The starting design is a 63-residue minibinder set against apolipoprotein M from a percomorph fish. All structures and binding outcomes here are computed estimates; none has been measured.

Target: MFEKALHSFLSLYGLLYQIIYPCTFPEQLPANTVNRQQYLGQWYFQAAVSHKVADIQKFKAMDNMLFIIEEKANDTLQLTGHLRVGDTCMNHTWTYHIHPEKEDLELEGKPKRRNLLWRGTWANCANCIIFQEVEPPLKETDTEDSLNRFMLYCKAS

Starting binder: QKKKKNEKYYVFVNMARMSEETKIAVAEVLLLLAKIFGDDDDDDAEEFRRQVRRLIFEILFSV

Predicted complex (target, then binder):
């Protein structure tokens, strides 16, 4: 009885969270349909999931992870990361292209990488986006070359 | 796509600078990720579910 009650409590707790903030699980958001003004601005990196422990170790070593998204030209977004590692401030920049016929963002220099956006209805509640990077391995037997990671960015407010 | 198996997934959460709205959003994302990566019978899926449960408790019930 209480073993079922414990499982039910954990499930109910997740539902209560959704009820308090009526946001749902995210669905894929086609990049070519998004109001670009909602991307622009300052974002904090809040969470990540990766199959590579090196990615997690890198994120743990950083003190602050602020990212700025700017529109540099029609259909071109520039993401600039401002990172602190120890006493050193580092900047890194990624350029993404929006194509009117494609649902993925194209990362300049990485044509095989799919860059997917996930944004459910919770965006009005939490101002967060999920960015997924997917890249198949060069050889099907070398799964270490694959990429499948999720990153959560939330507005800096 | 049809993974043979046993890609182990790790989760990181930046616990600093979490407003109450951000805590809820992170918890909802963690529940989603548990559905994607933790809905399986192998040991790696169970470990991922354990990571998610621990992080949700830490987000909601720690200082």
């Amino acid at each position: 009885m209480f073993e079922k009650a414990l499982h039910s409590f954990l499930s109910l707790y997740g539902l209560l969270y959704q009820i308090i903030y009526p946001c749902t699980f995210p669905e894929q958001l086609p990049a070519n349909t998004v109001n670009r003004q909602q991307y622009l601005g300052q974002w904090y990196f809040q969470a990540a999931v990766s199959h590579k422990v090196a990615d997690i170790q890198k994120f743990k070593a950083m003190d602050n992870m602020l990212f700025i998204i700017e529109e540099k030209a029609n259909d071109t977004l520039q993401l600039t990361g401002h990172l602190r590692v120890g006493d050193t401030c580092m900047n890194h920049t990624w350029t993404y292209h929006i194509h009117p016929e494609k649902e993925d963002l194209e990362l300049e220099g990485k044509p095989k990488r799919r860059n997917l956006l996930w944004r459910g209805t919770w965006a009005n509640c939490a101002n967060c986006i999920i960015f997924q990077e997917v890249e198949p391995p060069l050889k099907e037997t070398d799964t270490e070359d694959s990429l499948n990671r999720f990153m959560l960015y939330c507005k800096a407010s | 796509q049809k993974k043979k198996k046993n890609e182990k997934y790790y989760v990181f959460v930046n616990m600093a600078r979490m407003s109450e709205e951000t805590k809820i959003a992170v918890a909802e994302v963690l529940l989603l990720l548990a559905k994607i990566f933790g809905d399986d019978d192998d040991d790696d899926a169970e470990e991922f579910r354990r990571q998610v449960r621990r992080l949700i408790f830490e987000i909601l019930f720690s200082v």

The binder's strand pairs with a target strand, making backbone hydrogen bonds from Tyr10 and Phe12 to target Ser50 and Ala48. Its first helix lies across target Trp122, Phe150 and Leu152. Each design below alters the reference, the best binder so far, which is initially this one.

## Design 1: position 35

The substitution p.Lys35Arg replaces a first-helix lysine with no steady target contact. Predicted affinity stays about the same. The arginine hydrogen-bonds to the backbone of target Cys23, apparently to little benefit.

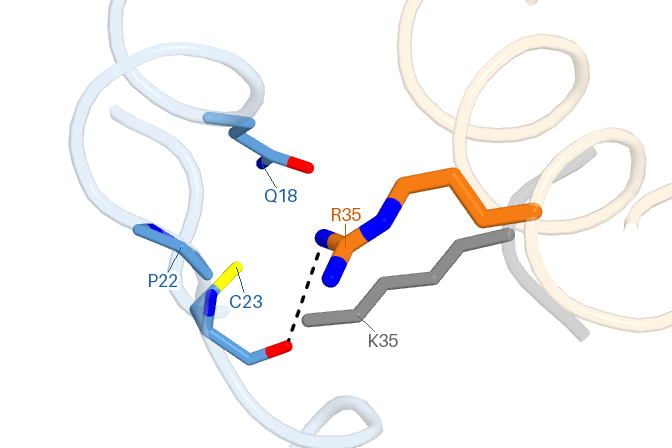
The p.Lys35Arg substitution near target Gln18, Pro22 and Cys23, with the old side chain gray, the new one orange and target residues blue. Each close-up shows one of several predicted models, with close polar atoms joined by dashes; only those that persist from model to model count as bonds in the text.

## Design 2: positions 7 and 21

Loop residue Glu7 grazes target His51, Thr143 and Ser146, and helical Glu21 grazes target Cys125. Given p.Glu7Tyr and p.Glu21Lys, the binder is expected to bind about as strongly. Tyr7 rests against His51 and Thr143 and hydrogen-bonds to Ser146, while Lys21 remains peripheral. Neither is kept.

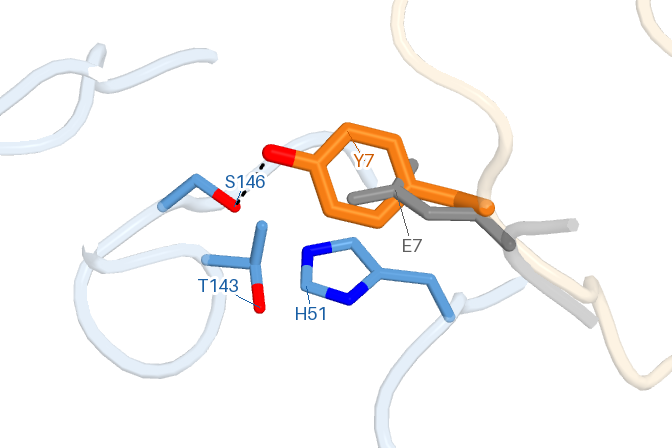
The p.Glu7Tyr substitution with target His51, Thr143 and Ser146.

## Design 3: positions 33 and 35

Here p.Leu33Phe joins p.Lys35Arg in the first helix, where Leu33 lies against target Val49 and Phe150 and Lys35 is free. The variant is predicted to be a stronger binder and becomes the reference, carrying both forward. Phe33 keeps the same partners, and Arg35 again reaches the target Cys23 backbone. Since arginine alone changed little, the larger aromatic ring probably helps by filling this hydrophobic patch, though it is never tested alone.

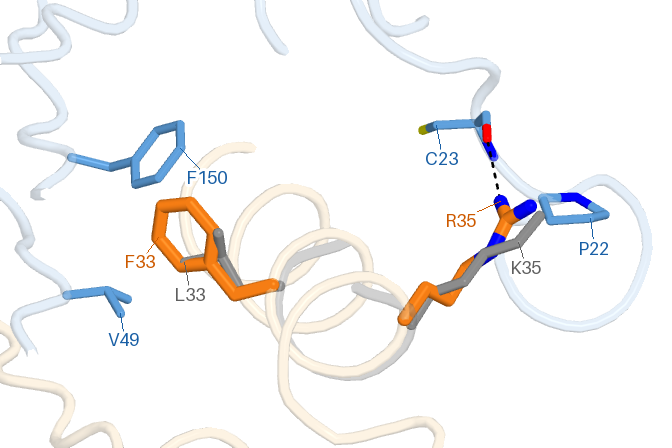
The p.Leu33Phe and p.Lys35Arg substitutions with target Val49, Phe150, Pro22 and Cys23.

## Design 4: positions 11 and 44

Next come p.Val11Leu and p.Asp44Ala. Strand residue Val11 contacts target Val49; Asp44, in the second helix, has no steady partner. Computed binding is essentially unaffected. Leu11 only brushes target Ala48, Val49 and Ile56, and Ala44 stays clear, so the longer side chain seems to add no useful packing.

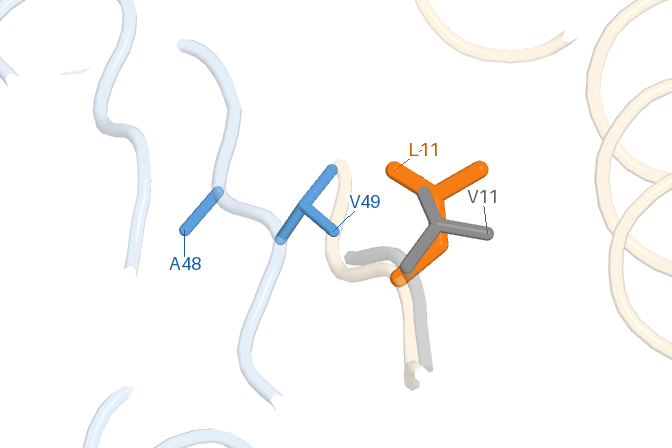
The p.Val11Leu substitution with target Ala48 and Val49.

## Design 5: positions 28 and 32

In the first helix, Glu28 hydrogen-bonds to target Gln18 and the Asn124 backbone, while Leu32 contacts target Pro26 and Trp122. Together, p.Glu28Gln and p.Leu32Ala roughly preserve predicted binding. Gln28 loses those bonds and Ala32 retains only Trp122. Binder Arg35 and Ile36 now reach target Pro22 and Pro26, respectively, perhaps compensating.

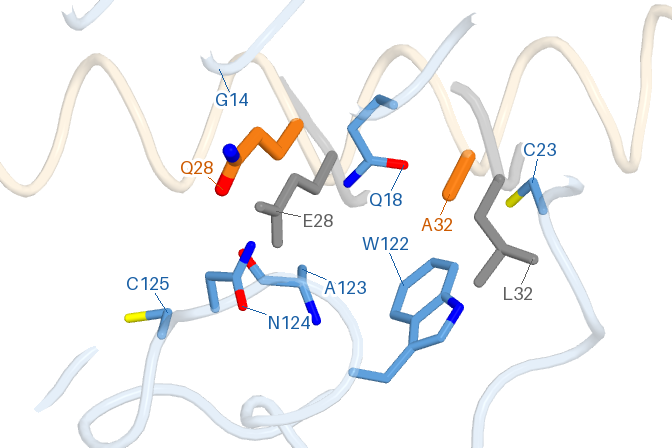
The p.Glu28Gln and p.Leu32Ala substitutions near target Gln18, Trp122 and Asn124.

## Design 6: positions 18 and 37

The substitutions p.Met18Gln and p.Phe37Tyr alter a loop methionine skimming target Gln46 and a helical phenylalanine against target Val49 and Phe150. Predicted affinity goes down. Gln18 of the binder hydrogen-bonds to Gln46, Tyr37 keeps both partners, and binder Ala27 leaves target Leu15. A hydroxyl may be costly in this hydrophobic patch, but neither substitution is isolated.

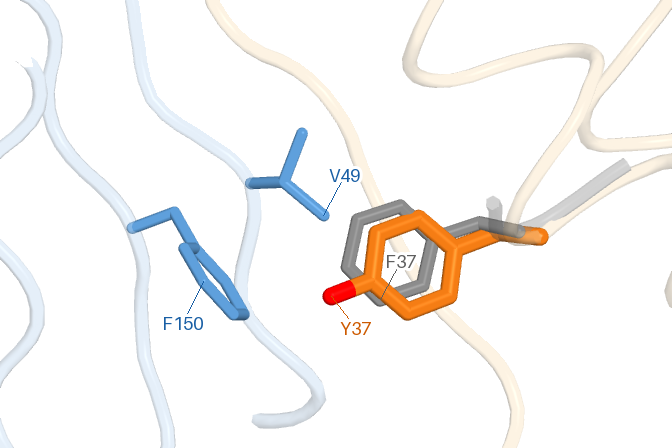
The p.Phe37Tyr substitution with target Val49 and Phe150.

## Design 7: position 25

Helical Ala25 sits against target Cys125. With p.Ala25Glu, the binder should bind about as strongly, according to the prediction. The glutamate also reaches target Cys128 and the pose shifts: binder Arg17, Arg35 and Leu60 gain contacts, while Ala27 loses one. The bulk seems to be accommodated without net benefit.

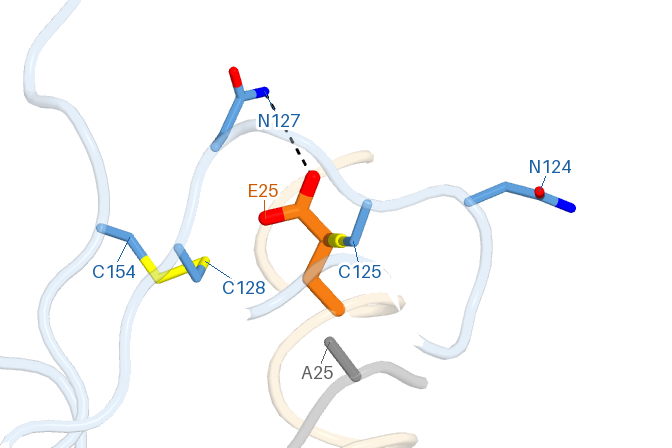
The p.Ala25Glu substitution near target Cys125 and Cys128.

## Design 8: position 28

Now p.Glu28Gln stands alone, replacing the glutamate bonded to target Gln18 and the Asn124 backbone. The variant is much like the reference in modelled binding. Glutamine lies against target Gln18 and Ala123 without those hydrogen bonds, suggesting that they contribute little.

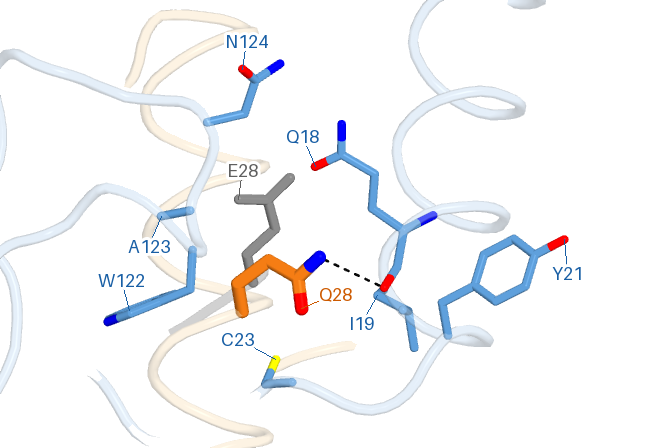
The p.Glu28Gln substitution near target Gln18, Ala123 and Asn124.

## Design 9: position 2

The substitution p.Lys2Leu falls in the N-terminal loop, where the lysine makes no lasting target contact. Predicted binding is enhanced, and this design becomes the reference. Leu2 settles against target Trp118 and Phe150, and its backbone hydrogen-bonds to target Asn148. A hydrophobic side chain likely suits these aromatic rings better than a charged one, anchoring the tail.

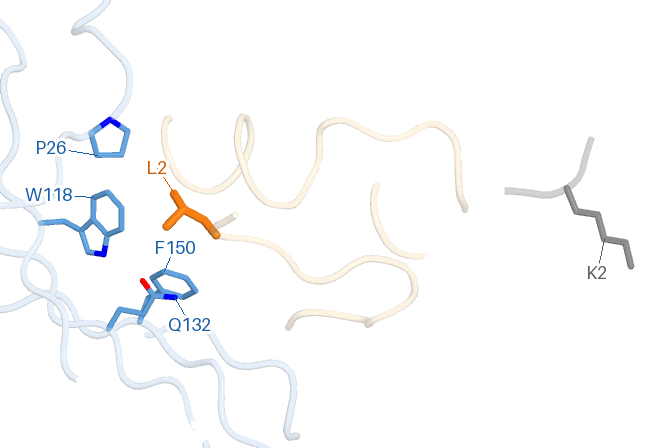
The p.Lys2Leu substitution with target Trp118 and Phe150, the old binder laid onto the new pose.

## Design 10: positions 4 and 14

Loop residue Lys4 brushes target Val134 and Asn148. Asn14, also in a loop, bonds to the backbone of target Phe45 and Gln46 and touches Met65. Introducing p.Lys4Asn and p.Asn14Arg leaves computed binding about level. Asn4 stays marginal. Arg14 keeps the Gln46 bond but exchanges Phe45 for the backbone of target Phe59 and Met62, apparently an even trade.

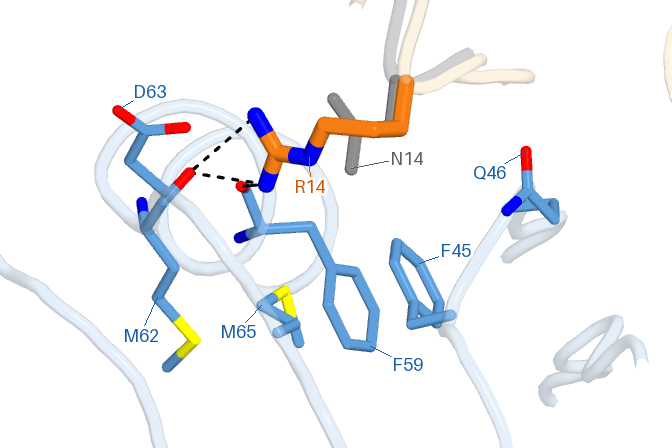
The p.Asn14Arg substitution with target Phe45, Gln46, Phe59 and Met62.

## Design 11: position 61

The substitution p.Phe61Asn removes a second-helix ring that has no steady target partner. Predicted affinity hardly changes. Asparagine finds no partner either, as expected for a position outside the interface.

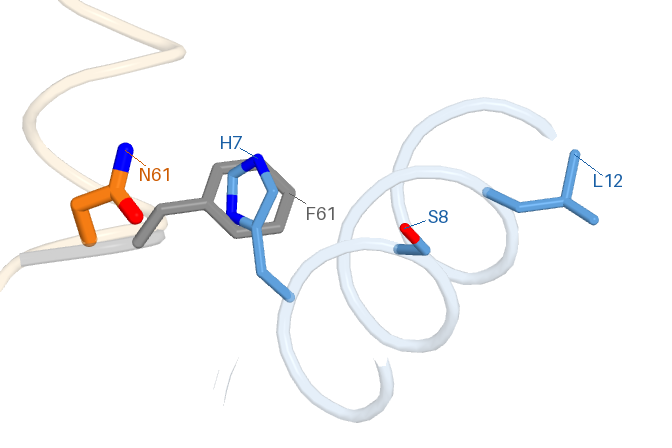
The p.Phe61Asn substitution near target His7, Ser8 and Leu12.

## Design 12: positions 7 and 27

Glu7 now leans on target His51, while helical Ala27 has no firm contact. With p.Glu7Met and p.Ala27Gly, the binder is predicted to bind about as well. Met7 keeps His51, Gly27 grazes target Leu15, and binder Lys4, Glu20 and Glu28 pick up contacts. Position 7 appears not to need its charge.

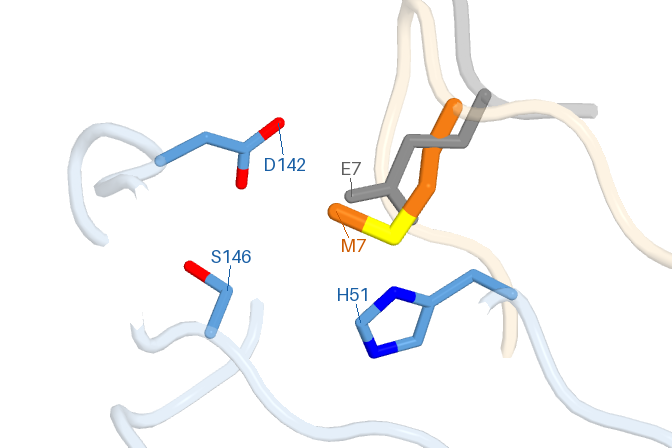
The p.Glu7Met substitution near target His51, Asp142 and Ser146.

## Design 13: positions 9 and 48

This design combines p.Tyr9His and p.Phe48Trp. Tyr9, just before the strand, covers target Val49, Ser50 and His51 and hydrogen-bonds to Asn148; second-helix Phe48 touches Val49. The variant is predicted to be a far weaker binder. His9 loses Ser50 and Asn148, binder Leu2 also loses its Asn148 bond, and Trp48 retains Val49. Histidine may be too short, although tryptophan's bulk could also contribute.

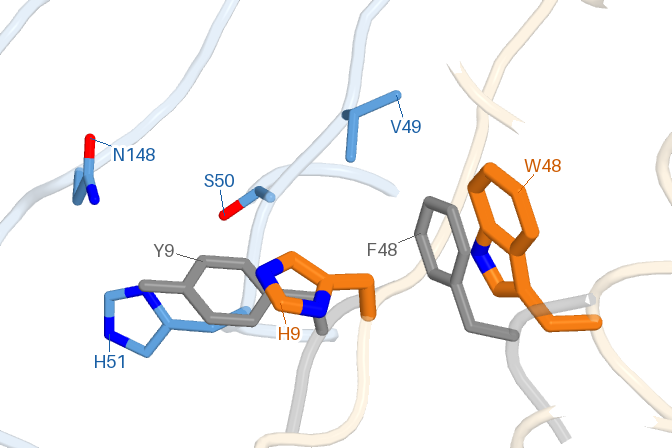
The p.Tyr9His and p.Phe48Trp substitutions with target Val49, Ser50, His51 and Asn148.

## Design 14: positions 9 and 10

Here p.Tyr9Arg accompanies p.Tyr10Lys. Tyr9 spans target Val49 to His51 and bonds to Asn148, while strand residue Tyr10 covers target His51, Lys52, Val53 and Ile56. Computed binding is greatly diminished. Arg9 retains only Val49, Lys10 only Ile56 and its Ser50 backbone bond, and binder Leu2 loses its Asn148 bond. Flexible, charged chains probably substitute poorly for broad rings here.

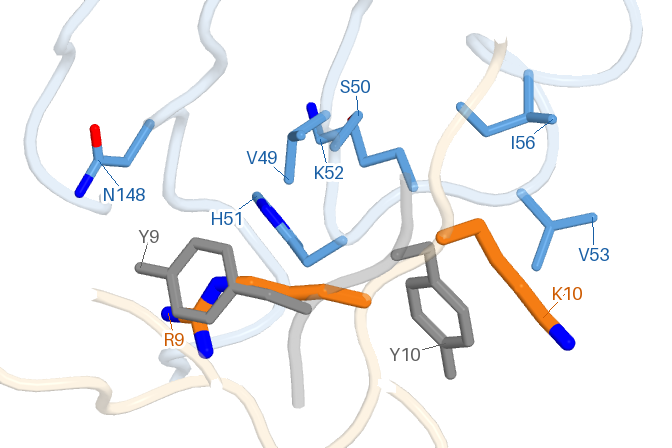
The p.Tyr9Arg and p.Tyr10Lys substitutions with target Val49 to Val53, Ile56 and Asn148.

## Design 15: positions 10 and 13

In the strand, Tyr10 pairs with target Ser50 and covers the residues beyond it, while Val13 skims target Gln46 and Ala47. Together, p.Tyr10Val and p.Val13Gln sharply loosen predicted binding. The pose shifts: Val10 meets only target Val49, Gln13 pairs with Gln46, and binder Val11 pairs with target Ala48. Binder Leu2 loses its hold. The strand seems to have slipped out of register, and either substitution could be responsible.

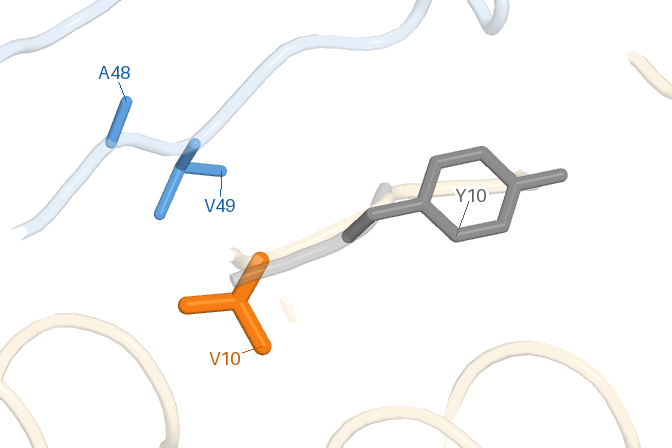
The p.Tyr10Val substitution with target Ala48 and Val49, the old binder laid onto the new pose.

## Design 16: position 28

The substitution p.Glu28Gln returns in the current reference, where the glutamate only brushes target Gln18 and Asn124. Predicted affinity stays about the same. Glutamine rests on Gln18, again suggesting that charge matters little here.

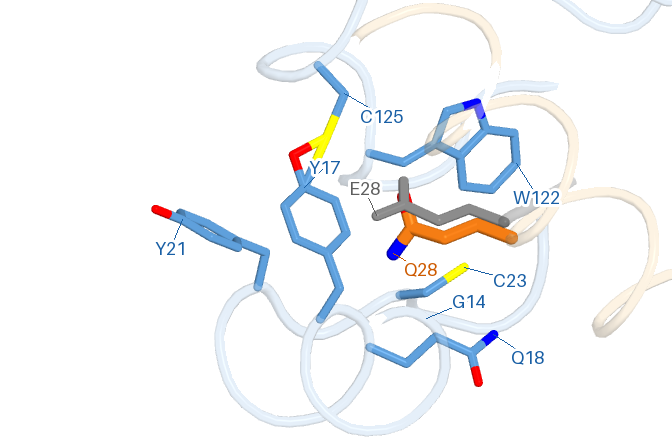
The p.Glu28Gln substitution near target Gln18, Cys23 and Trp122.

## Design 17: position 9

Alone, p.Tyr9Arg replaces the ring that covers target Val49 to His51 and bonds to Asn148. The binder is expected to bind less strongly. Arg9 keeps Val49 and His51, but both it and binder Leu2 lack the Asn148 bond, despite a new bond from binder Glu7 to His51. Tyrosine probably helps position the tail. The loss is smaller than in design 14, implying that p.Tyr10Lys added to that decline.

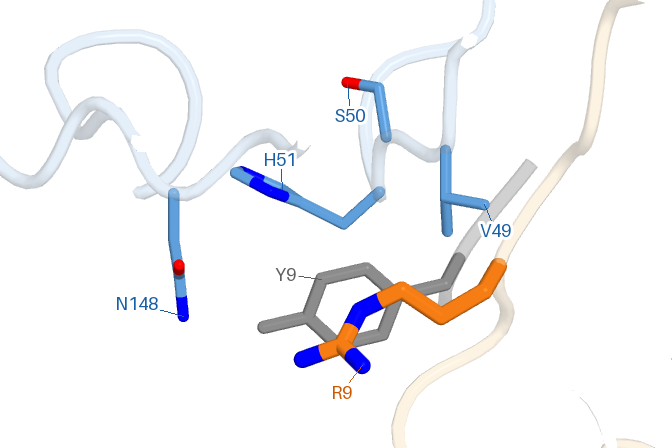
The p.Tyr9Arg substitution with target Val49, Ser50, His51 and Asn148.

## Design 18: positions 20 and 27

The substitutions p.Glu20Asp and p.Ala27Pro alter first-helix residues without steady target contacts. The variant is comparable to the reference in predicted binding. Neither new residue engages the target, though binder Arg17 gains a backbone bond to target Gln46. Proline often disrupts helices, and the contacts do not explain its tolerance here.

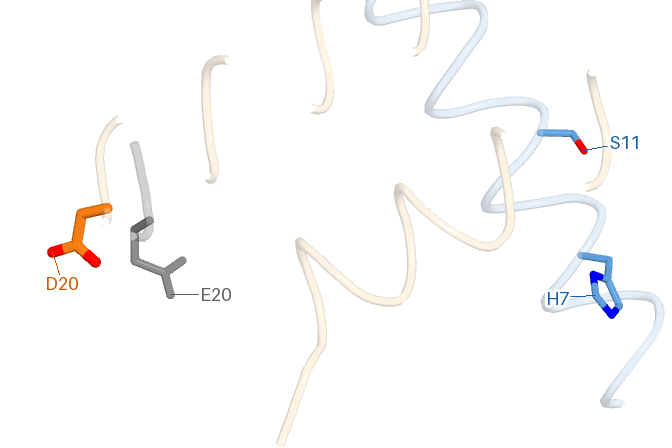
The p.Glu20Asp substitution near target His7 and Ser11.

## The best design

Design 9, carrying p.Lys2Leu, p.Leu33Phe and p.Lys35Arg, is best overall. Its interface is confidently modelled, and its predicted binding far exceeds that of the starting design.

Final binder: QLKKKNEKYYVFVNMARMSEETKIAVAEVLLLFARIFGDDDDDDAEEFRRQVRRLIFEILFSV

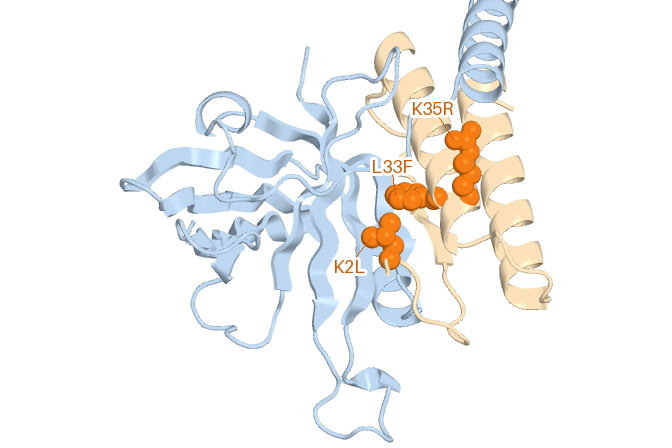
The final complex, with the target pale blue, the binder pale orange and side chains that differ from the start as orange spheres.

The predictions favor a binder strand paired in register with target Ala48 and Ser50. Tyrosine suits binder position 9, where it reaches target Asn148, and position 10, where it covers target His51 to Ile56. Binder Phe12, never varied, sits among target Phe45, Ile56 and Phe59.

They also favor hydrophobic cover for the target's exposed nonpolar surface: leucine at binder position 2 against Trp118 and Phe150, and probably phenylalanine at 33 and 37 against Val49 and Phe150. Binder positions 7, 28 and 61 tolerate the replacements tried, and extra peripheral hydrogen bonds bring little. The predictions argue against shortened or charged side chains at 9 and 10 and, less certainly, against a polar group at 37.